The target is an acylphosphatase from Bacteroidota.

Target sequence: MEHINITISGRVQGVWFRKYTQTQAIKLGIKGFVKNLPDGSVYAEAEAEQPILDRFIAWCYVGSPLSSVKEVKWEQGDVQHFSAFEIR

Starting nanobody, numbered sequentially along the chain: QVQLQESGGGLVQPGGSLRLSCAASGDVFSIVLQGWYRQSPGKQRELVATIYIDGNTRHVYSVKGRFTISRENAKNAWYLQMNSLKPEDTGVYYCHAVDRSLEASWGQGTQVTVSS

The predicted pose of the binder on its target:
């Protein structure tokens, strides 16, 4: 069980990014959350086994259909034991 | 599509070193992550290490400090430097890539045997 903090930048707000992120996370069995930040980026925290998190990170580079992802930054964090994947 | 080919496997004594290479061809600009998996006798294929599009890397705990994944973008290649090899590292090593369509590609595998 691993925890990652992810910041996604580019044209990533107003393009259904958080909804698509939640859909992918549920499909992969990932717990955590996703939210918009004031600077125009999207921030997520995700918890799963590393191979599953790798698939989630790969998705973040693609993003939602109308998005244009410029950069994905992530780091390991402490496990929080989220019970669901929420949009905040 | 992306095609992957491993090389560099072989027989080595415990404590020895090997360097695995993966060469990618085809739609290589679509790759968003690259990695190495291995399959030990009687076990499922397992992750060894990943390198991401931004250059960050992760290694599973059992190989951390001994194995290092690296990449040469100009050659469309990535590597696994394996040091301090143990008999437990014996298995078939597969290079792995995920593209922008979220499709996984695998090589055919290269055998690594660590035995005295």
């Amino acid at each position: 069980m691993e925890h990652i903090n992810i910041t996604i930048s580019g044209r990533v707000q107003g393009v259904w990014f958080r909804k698509y992120t939640q859909t992918q996370a549920i499909k992969l069995g990932i717990k955590g959350f996703v939210k918009n930040l004031p600077d125009g980026s999207v921030y997520a925290e995700a918890e799963a086994e590393q191979p599953i998190l790798d698939r989630f990170i790969a998705w973040c580079y693609v993003g939602s259909p109308l998005s244009s992802v410029k950069e994905v930054k992530w780091e390991q964090g402490d496990v929080q034991h989220f019970s669901a994947f929420e949009i905040r | 599509q992306v095609q992957l080919q491993e090389s560099g496997g072989g027989l080595v004594q415990p404590g020895g070193s090997l360097r695995l290479s993966c060469a990618a061809s085809g739609d290589v600009f679509s790759i968003v992550l690259q990695g190495w998996y291995r399959q030990s006798p009687g076990k499922q294929r397992e992750l060894v290490a990943t390198i991401y599009i931004d250059g960050n890397t992760r290694h599973v705990y059992s190989v951390k400090g001994r194995f290092t994944i690296s990449r040469e973008n100009a050659k469309n290649a990535w590597y696994l430097q394996m040091n301090s090899l143990k008999p437990e590292d014996t298995g078939v090593y597969y290079c792995h890539a995920v593209d922008r369509s979220l499709e996984a590609s695998w090589g055919q595998g290269t055998q690594v045997t660590v035995s005295s």

All structures and binding effects described here are predicted by computation, and none is measured in a laboratory.

## Position 104

Is the p.Ala104Asp variant predicted to bind worse than the starting design? No, it binds better and is carried forward. The alanine in CDR3 has no steady contact, whereas aspartate forms a salt bridge with target Arg55. Pairing these opposite charges probably explains the gain.

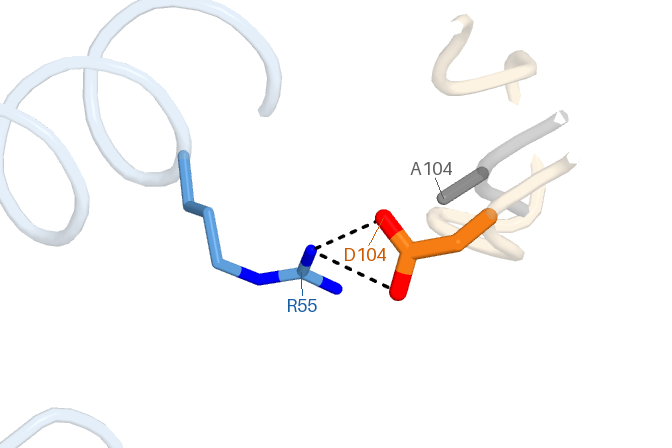
The p.Ala104Asp mutation beside target Arg55, with the old side chain gray, the new one orange and the target blue. Here and below, any dashes link polar atoms that lie close in one sampled model; the text goes by what most predictions agree on, which may be fewer bonds.

## Positions 33 and 52

Does the variant with p.Leu33Tyr and p.Tyr52His retain less predicted affinity than the best design so far? Yes, far less. In CDR1, Tyr33 touches target Asp54 and Ala58 as leucine does. In CDR2, His52 keeps the hydrogen bond to target Asp54 but loses contact with target Trp74. Crowding at 33 or the smaller ring at 52 could be responsible.

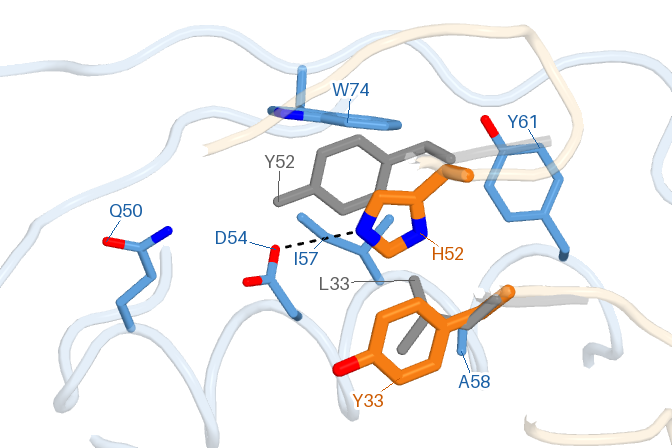
Mutations p.Leu33Tyr and p.Tyr52His with target Asp54, Ile57, Ala58 and Trp74.

## Position 32

Does p.Val32Ile at least equal the best design so far in predicted binding? Yes, it roughly matches it, and valine stays. Both CDR1 side chains rest against target Ala58. Binder Leu102 gains contact with target Val62 while binder Leu33 loses target Ala58, perhaps an even trade.

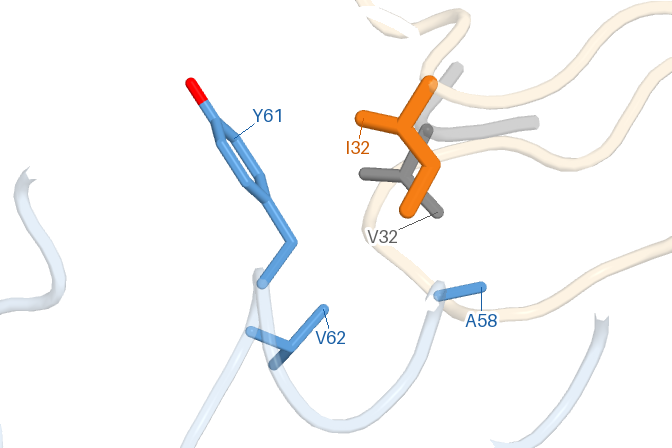
The p.Val32Ile mutation near target Ala58, Tyr61 and Val62.

## Position 56

Is p.Asn56Gln predicted to be better, worse or tied? Better, and the mutation is kept. The CDR2 asparagine makes no lasting contact here, but glutamine lies against target Trp74 and hydrogen-bonds to its backbone. The extra methylene seems to bring the amide within reach of that strand.

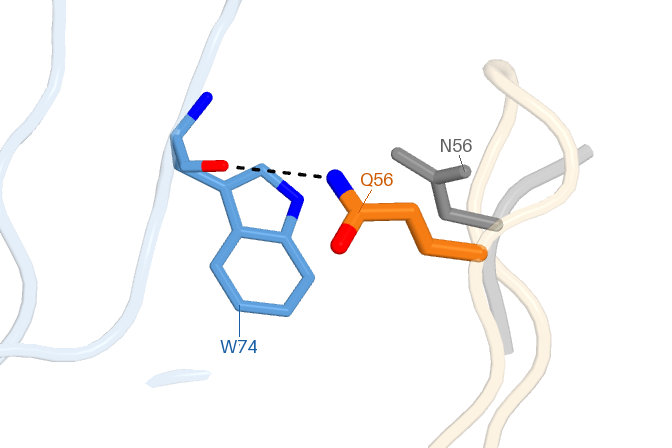
The p.Asn56Gln mutation beside target Trp74.

## Position 33

Is the p.Leu33Asp variant modelled as a worse binder than the best design so far? Yes, much worse. Leucine covers target Asp54 and Ala58. Aspartate still touches the alanine but puts a negative charge close to target Asp54, so repulsion and lost hydrophobic contact are likely costs.

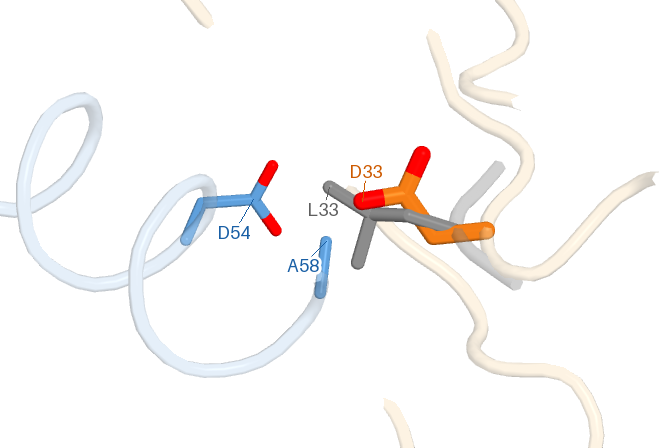
The p.Leu33Asp mutation with target Asp54 and Ala58.

## Position 100

Does p.Arg100Tyr retain less computed affinity than the best design so far? Yes, it retains less. The CDR3 arginine only grazes target Tyr61 and Val62, while tyrosine settles against both. The contacts do not explain the loss.

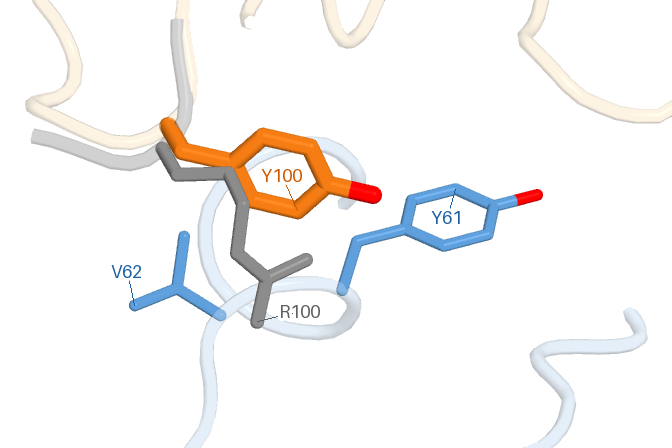
The p.Arg100Tyr mutation near target Tyr61 and Val62.

## Position 54

Is p.Asp54Asn expected to bind at least as well as the best design so far? Yes, it surpasses it and is carried forward. The binder's CDR2 aspartate only brushes target Tyr61 and Trp74, whereas asparagine hydrogen-bonds to the backbone of target Val72. An amide can donate a hydrogen bond where a carboxylate cannot, which plausibly suits this strand.

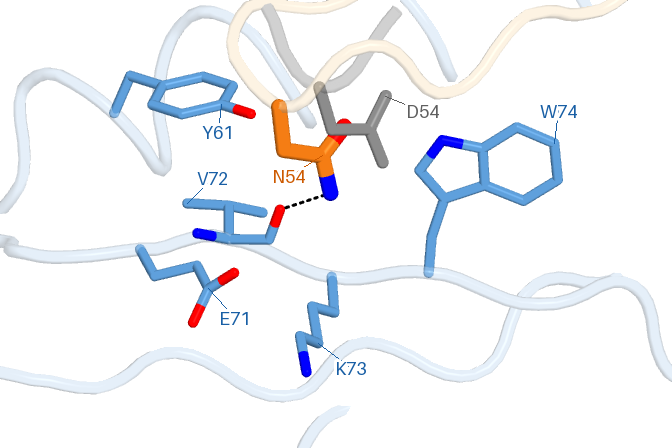
The binder's p.Asp54Asn mutation near target Tyr61, Val72 and Trp74.

## Position 50

Does the prediction for p.Thr50Tyr come out better, worse or tied? Worse, by a wide margin. The CDR2 threonine hydrogen-bonds to target Asp54, while tyrosine merely touches it. Binder framework residue Leu47 also loses target Gln50 and Pro51, suggesting that the bulky ring props this part of the interface open.

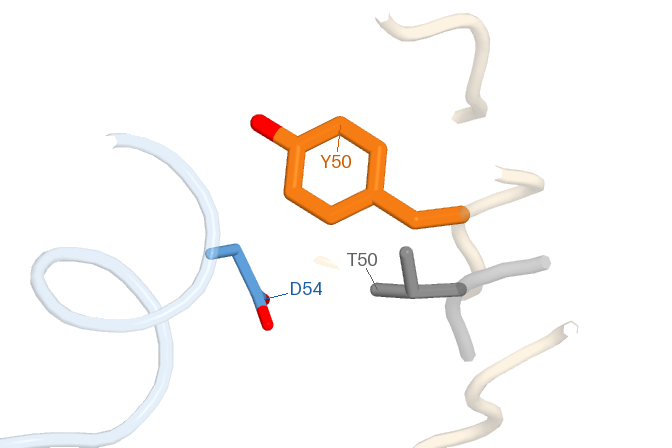
The p.Thr50Tyr mutation beside target Asp54.

## Position 52

Is the p.Tyr52Leu variant predicted to bind worse than the best design so far? Yes, far worse. Leucine still touches target Asp54, Ile57 and Trp74, but lacks tyrosine's hydrogen bond to that aspartate. Binder Asn54 and Gln56 also lose their bonds to the target backbone, so the flat ring may help position the whole loop.

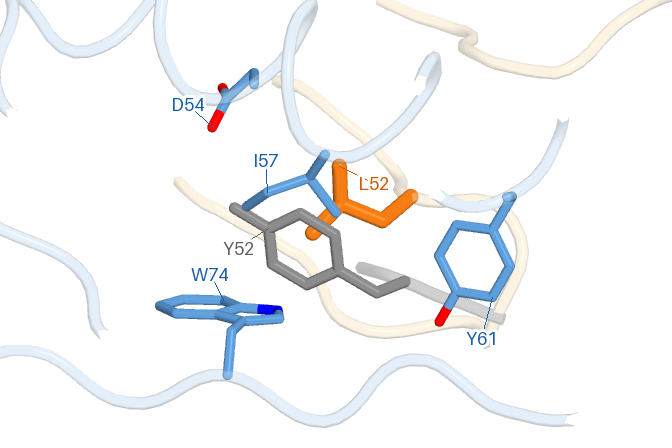
The p.Tyr52Leu mutation among target Asp54, Ile57, Tyr61 and Trp74.

## Position 32

Does p.Val32Ser retain less predicted affinity than the best design so far? Yes, it holds less. Valine sits against target Ala58 and Tyr61, which serine hardly reaches. A small polar side chain probably leaves this hydrophobic patch poorly covered.

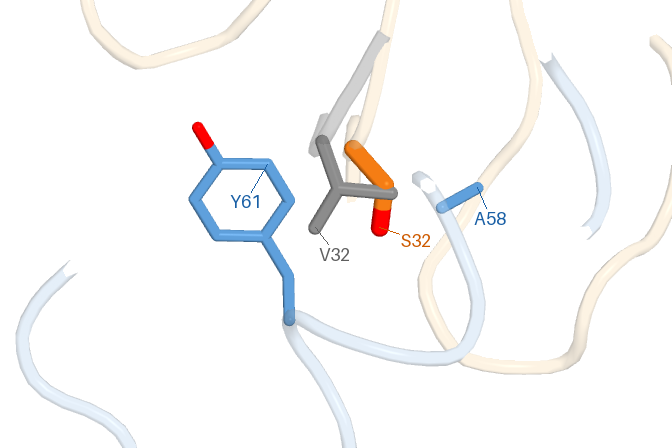
The p.Val32Ser mutation with target Ala58 and Tyr61.

## Position 52

Does p.Tyr52Trp keep pace with the best design so far in modelled binding? No, it falls far short. Tryptophan still touches target Asp54, Ile57 and Trp74 and adds Tyr61, but loses the hydrogen bond to the aspartate. The larger ring system may fit poorly despite touching more of the target.

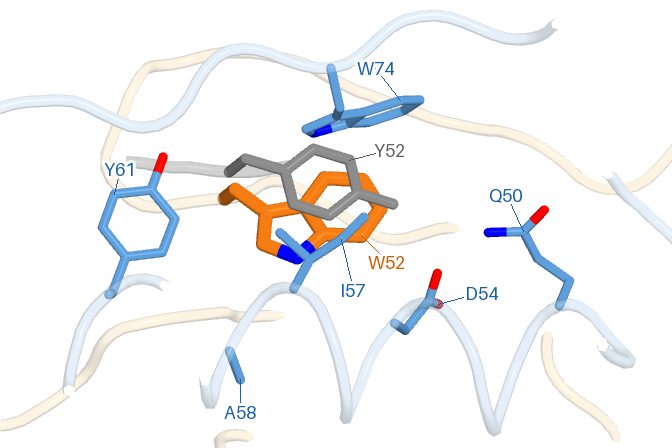
The p.Tyr52Trp mutation among target Asp54, Ile57, Tyr61 and Trp74.

## Positions 52 and 53

Is the variant with p.Tyr52Ile and p.Ile53Leu computed to be better, worse or tied? Worse. Ile52 touches target Ile57 and Tyr61 but gives up target Asp54 and Trp74. Next along CDR2, Leu53 meets target Tyr61 just as isoleucine does. Losing the ring is the likelier cause, though neither mutation is tested alone.

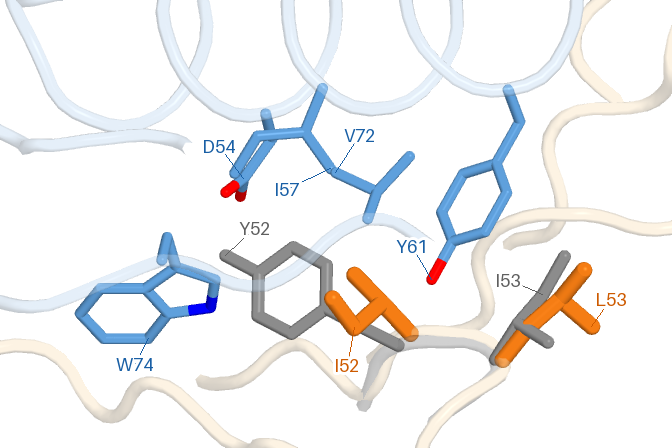
Mutations p.Tyr52Ile and p.Ile53Leu near target Asp54, Ile57, Tyr61 and Trp74.

## Position 33

Is the p.Leu33Pro variant expected to bind worse than the best design so far? Yes, much worse. Proline touches target Asp54 as leucine does, but the nanobody adopts a different pose. Proline restricts the backbone and lacks an amide hydrogen, so it may distort CDR1.

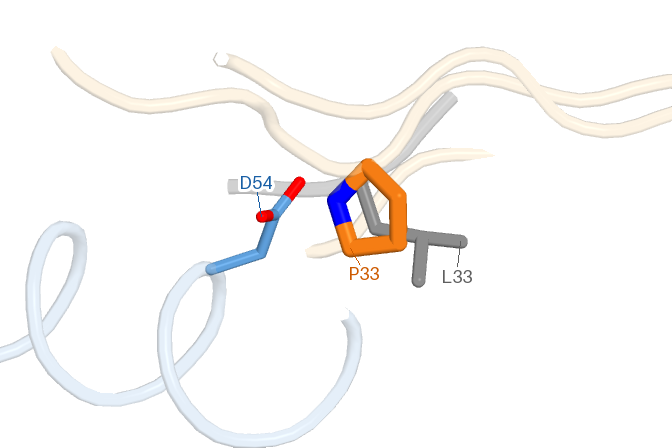
The p.Leu33Pro mutation beside target Asp54, with the old binder laid onto the new pose.

## Positions 58 and 98

Does the variant with p.Arg58Tyr and p.Val98Ile retain less predicted affinity than the best design so far? No, it holds more, and both mutations are kept. In CDR2, Tyr58 preserves arginine's contacts with target Gln50 and Trp74 and adds a hydrogen bond to target Glu2. In CDR3, valine scarcely reaches target Ala58, while the longer Ile98 lies against both it and target Arg55. Either change could supply the gain.

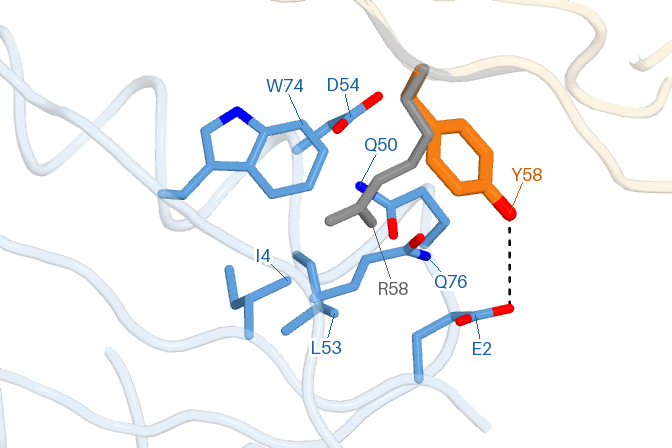
The p.Arg58Tyr mutation near target Glu2, Gln50 and Trp74.

## Positions 54 and 56

Does the variant with p.Asn54Tyr and p.Gln56Val reach the predicted standard of the best design so far? No, it falls far below. Binder Tyr54 gives up the backbone bond to target Val72, instead touching target Lys73 and hydrogen-bonding to target Trp74. Val56 loses glutamine's bond to the Trp74 backbone and nearly all contact with that residue. The new contacts apparently cannot replace the amides, though the blame cannot be divided.

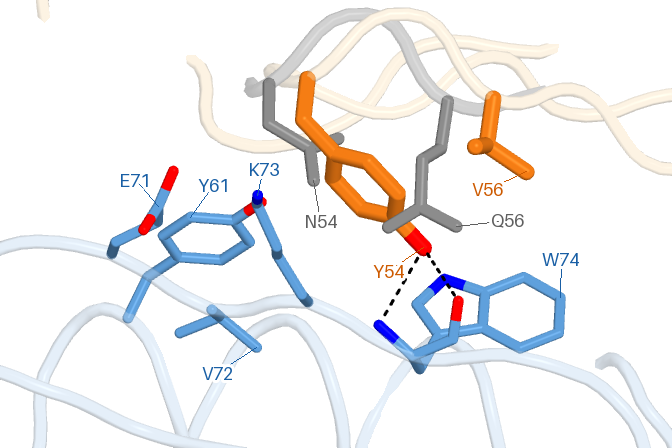
Mutations p.Asn54Tyr and p.Gln56Val along target Val72, Lys73 and Trp74.

## Positions 100 and 104

Is the variant with p.Arg100Leu and p.Asp104Trp modelled as better, worse or tied? Worse. Leu100 makes only slight contact with target Tyr61 and Val62, whereas arginine rests on the valine. Trp104 touches target Arg55 without a salt bridge, and binder Leu102 loses its backbone hydrogen bond to that arginine. These lost polar bonds are a plausible cause, but the change at 100 may contribute.

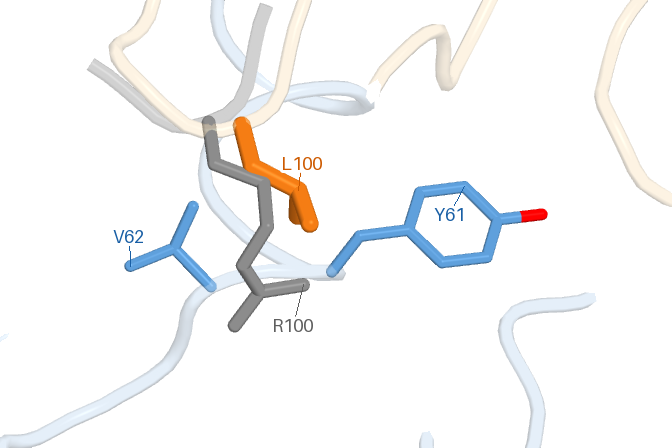
The p.Arg100Leu mutation near target Tyr61 and Val62.

## Positions 52 and 58

Is the variant with p.Tyr52Phe and p.Tyr58Val predicted to bind worse than the best design so far? No, it is about equivalent, and both tyrosines stay. Phe52 loses the hydrogen bonds to target Gln50 and Asp54, and Val58 the one to target Glu2, yet both keep their packing contacts. This suggests that the hydroxyls are dispensable and that ring shape is what matters at 52.

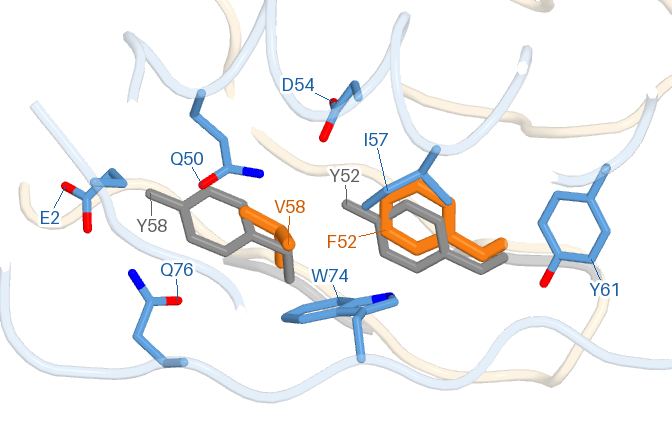
Mutations p.Tyr52Phe and p.Tyr58Val near target Glu2, Gln50, Asp54, Ile57 and Trp74.

## Positions 50 and 58

Does the variant with p.Thr50Ala and p.Tyr58Leu retain less computed affinity than the best design so far? Yes, it retains less. Ala50 loses the hydrogen bond and most contact with target Asp54, and binder Leu47 slips off target Pro51. Leu58 still meets target Gln50 and Trp74 but forms no bond to target Glu2. Since the Val58 variant tolerates losing that bond, removing threonine is the likelier cause.

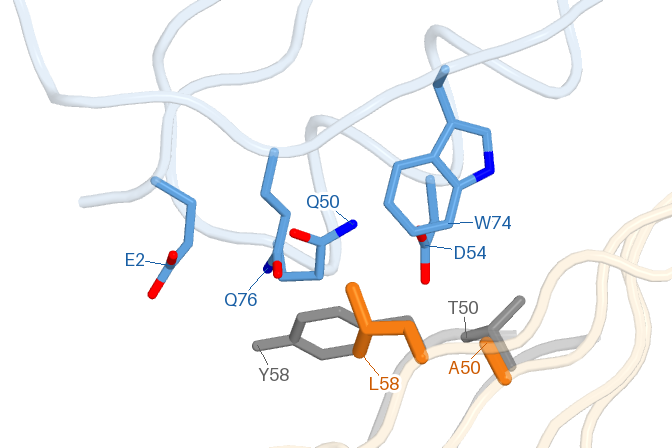
Mutations p.Thr50Ala and p.Tyr58Leu with target Glu2, Gln50, Asp54 and Trp74.

## Position 32

On the current background, is p.Val32Ile expected to bind at least as well as the best design so far? Yes, it roughly matches it, and valine stays. Isoleucine keeps target Ala58 but loses target Tyr61, while binder Leu102 gains target Val62. The extra carbon seems to bring no net benefit.

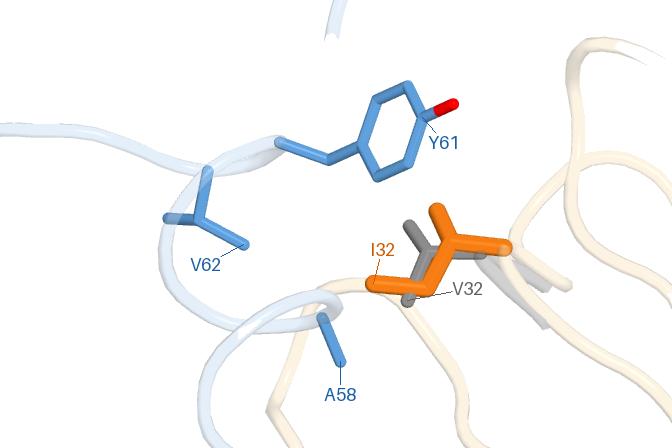
The p.Val32Ile mutation with target Ala58, Tyr61 and Val62.

## The resulting design

The best design overall carries p.Asp54Asn, p.Asn56Gln, p.Arg58Tyr, p.Val98Ile and p.Ala104Asp. It is predicted to bind far better than the starting nanobody, with a confidently modelled interface.

Final sequence: QVQLQESGGGLVQPGGSLRLSCAASGDVFSIVLQGWYRQSPGKQRELVATIYINGQTYHVYSVKGRFTISRENAKNAWYLQMNSLKPEDTGVYYCHAIDRSLEDSWGQGTQVTVSS

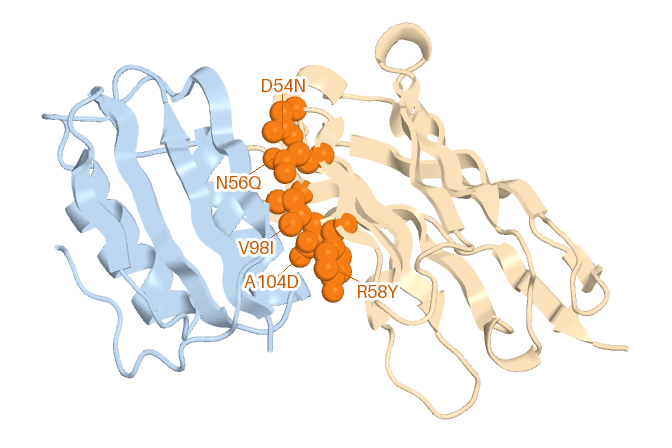
The final complex, with the target pale blue, the binder pale orange and the side chains that differ from the start shown as orange spheres.

## What this target wants

Around target Asp54, Ile57 and Trp74, the predictions favor a six-membered aromatic ring at binder position 52, beside a small hydrogen-bonding threonine at 50. Along the strand holding target Val72 and Trp74, they favor amides that reach the backbone: asparagine at binder 54 and glutamine at 56. Target Arg55 is well served by aspartate at binder 104.

The helical surface around target Ala58 and Tyr61 suits aliphatic side chains: valine or isoleucine at binder 32 and leucine at 33, supported by Ile53, Ile98 and Leu102. Arginine remains the preferred residue at binder 100, for unclear reasons. Binder 58 appears more tolerant, with tyrosine or valine covering target Gln50 and Trp74.

The predictions argue against an acid or proline at binder 33, serine at 32, a bulky ring at 50, and aliphatic or oversized replacements at 52. More contact alone does not reliably improve predicted binding.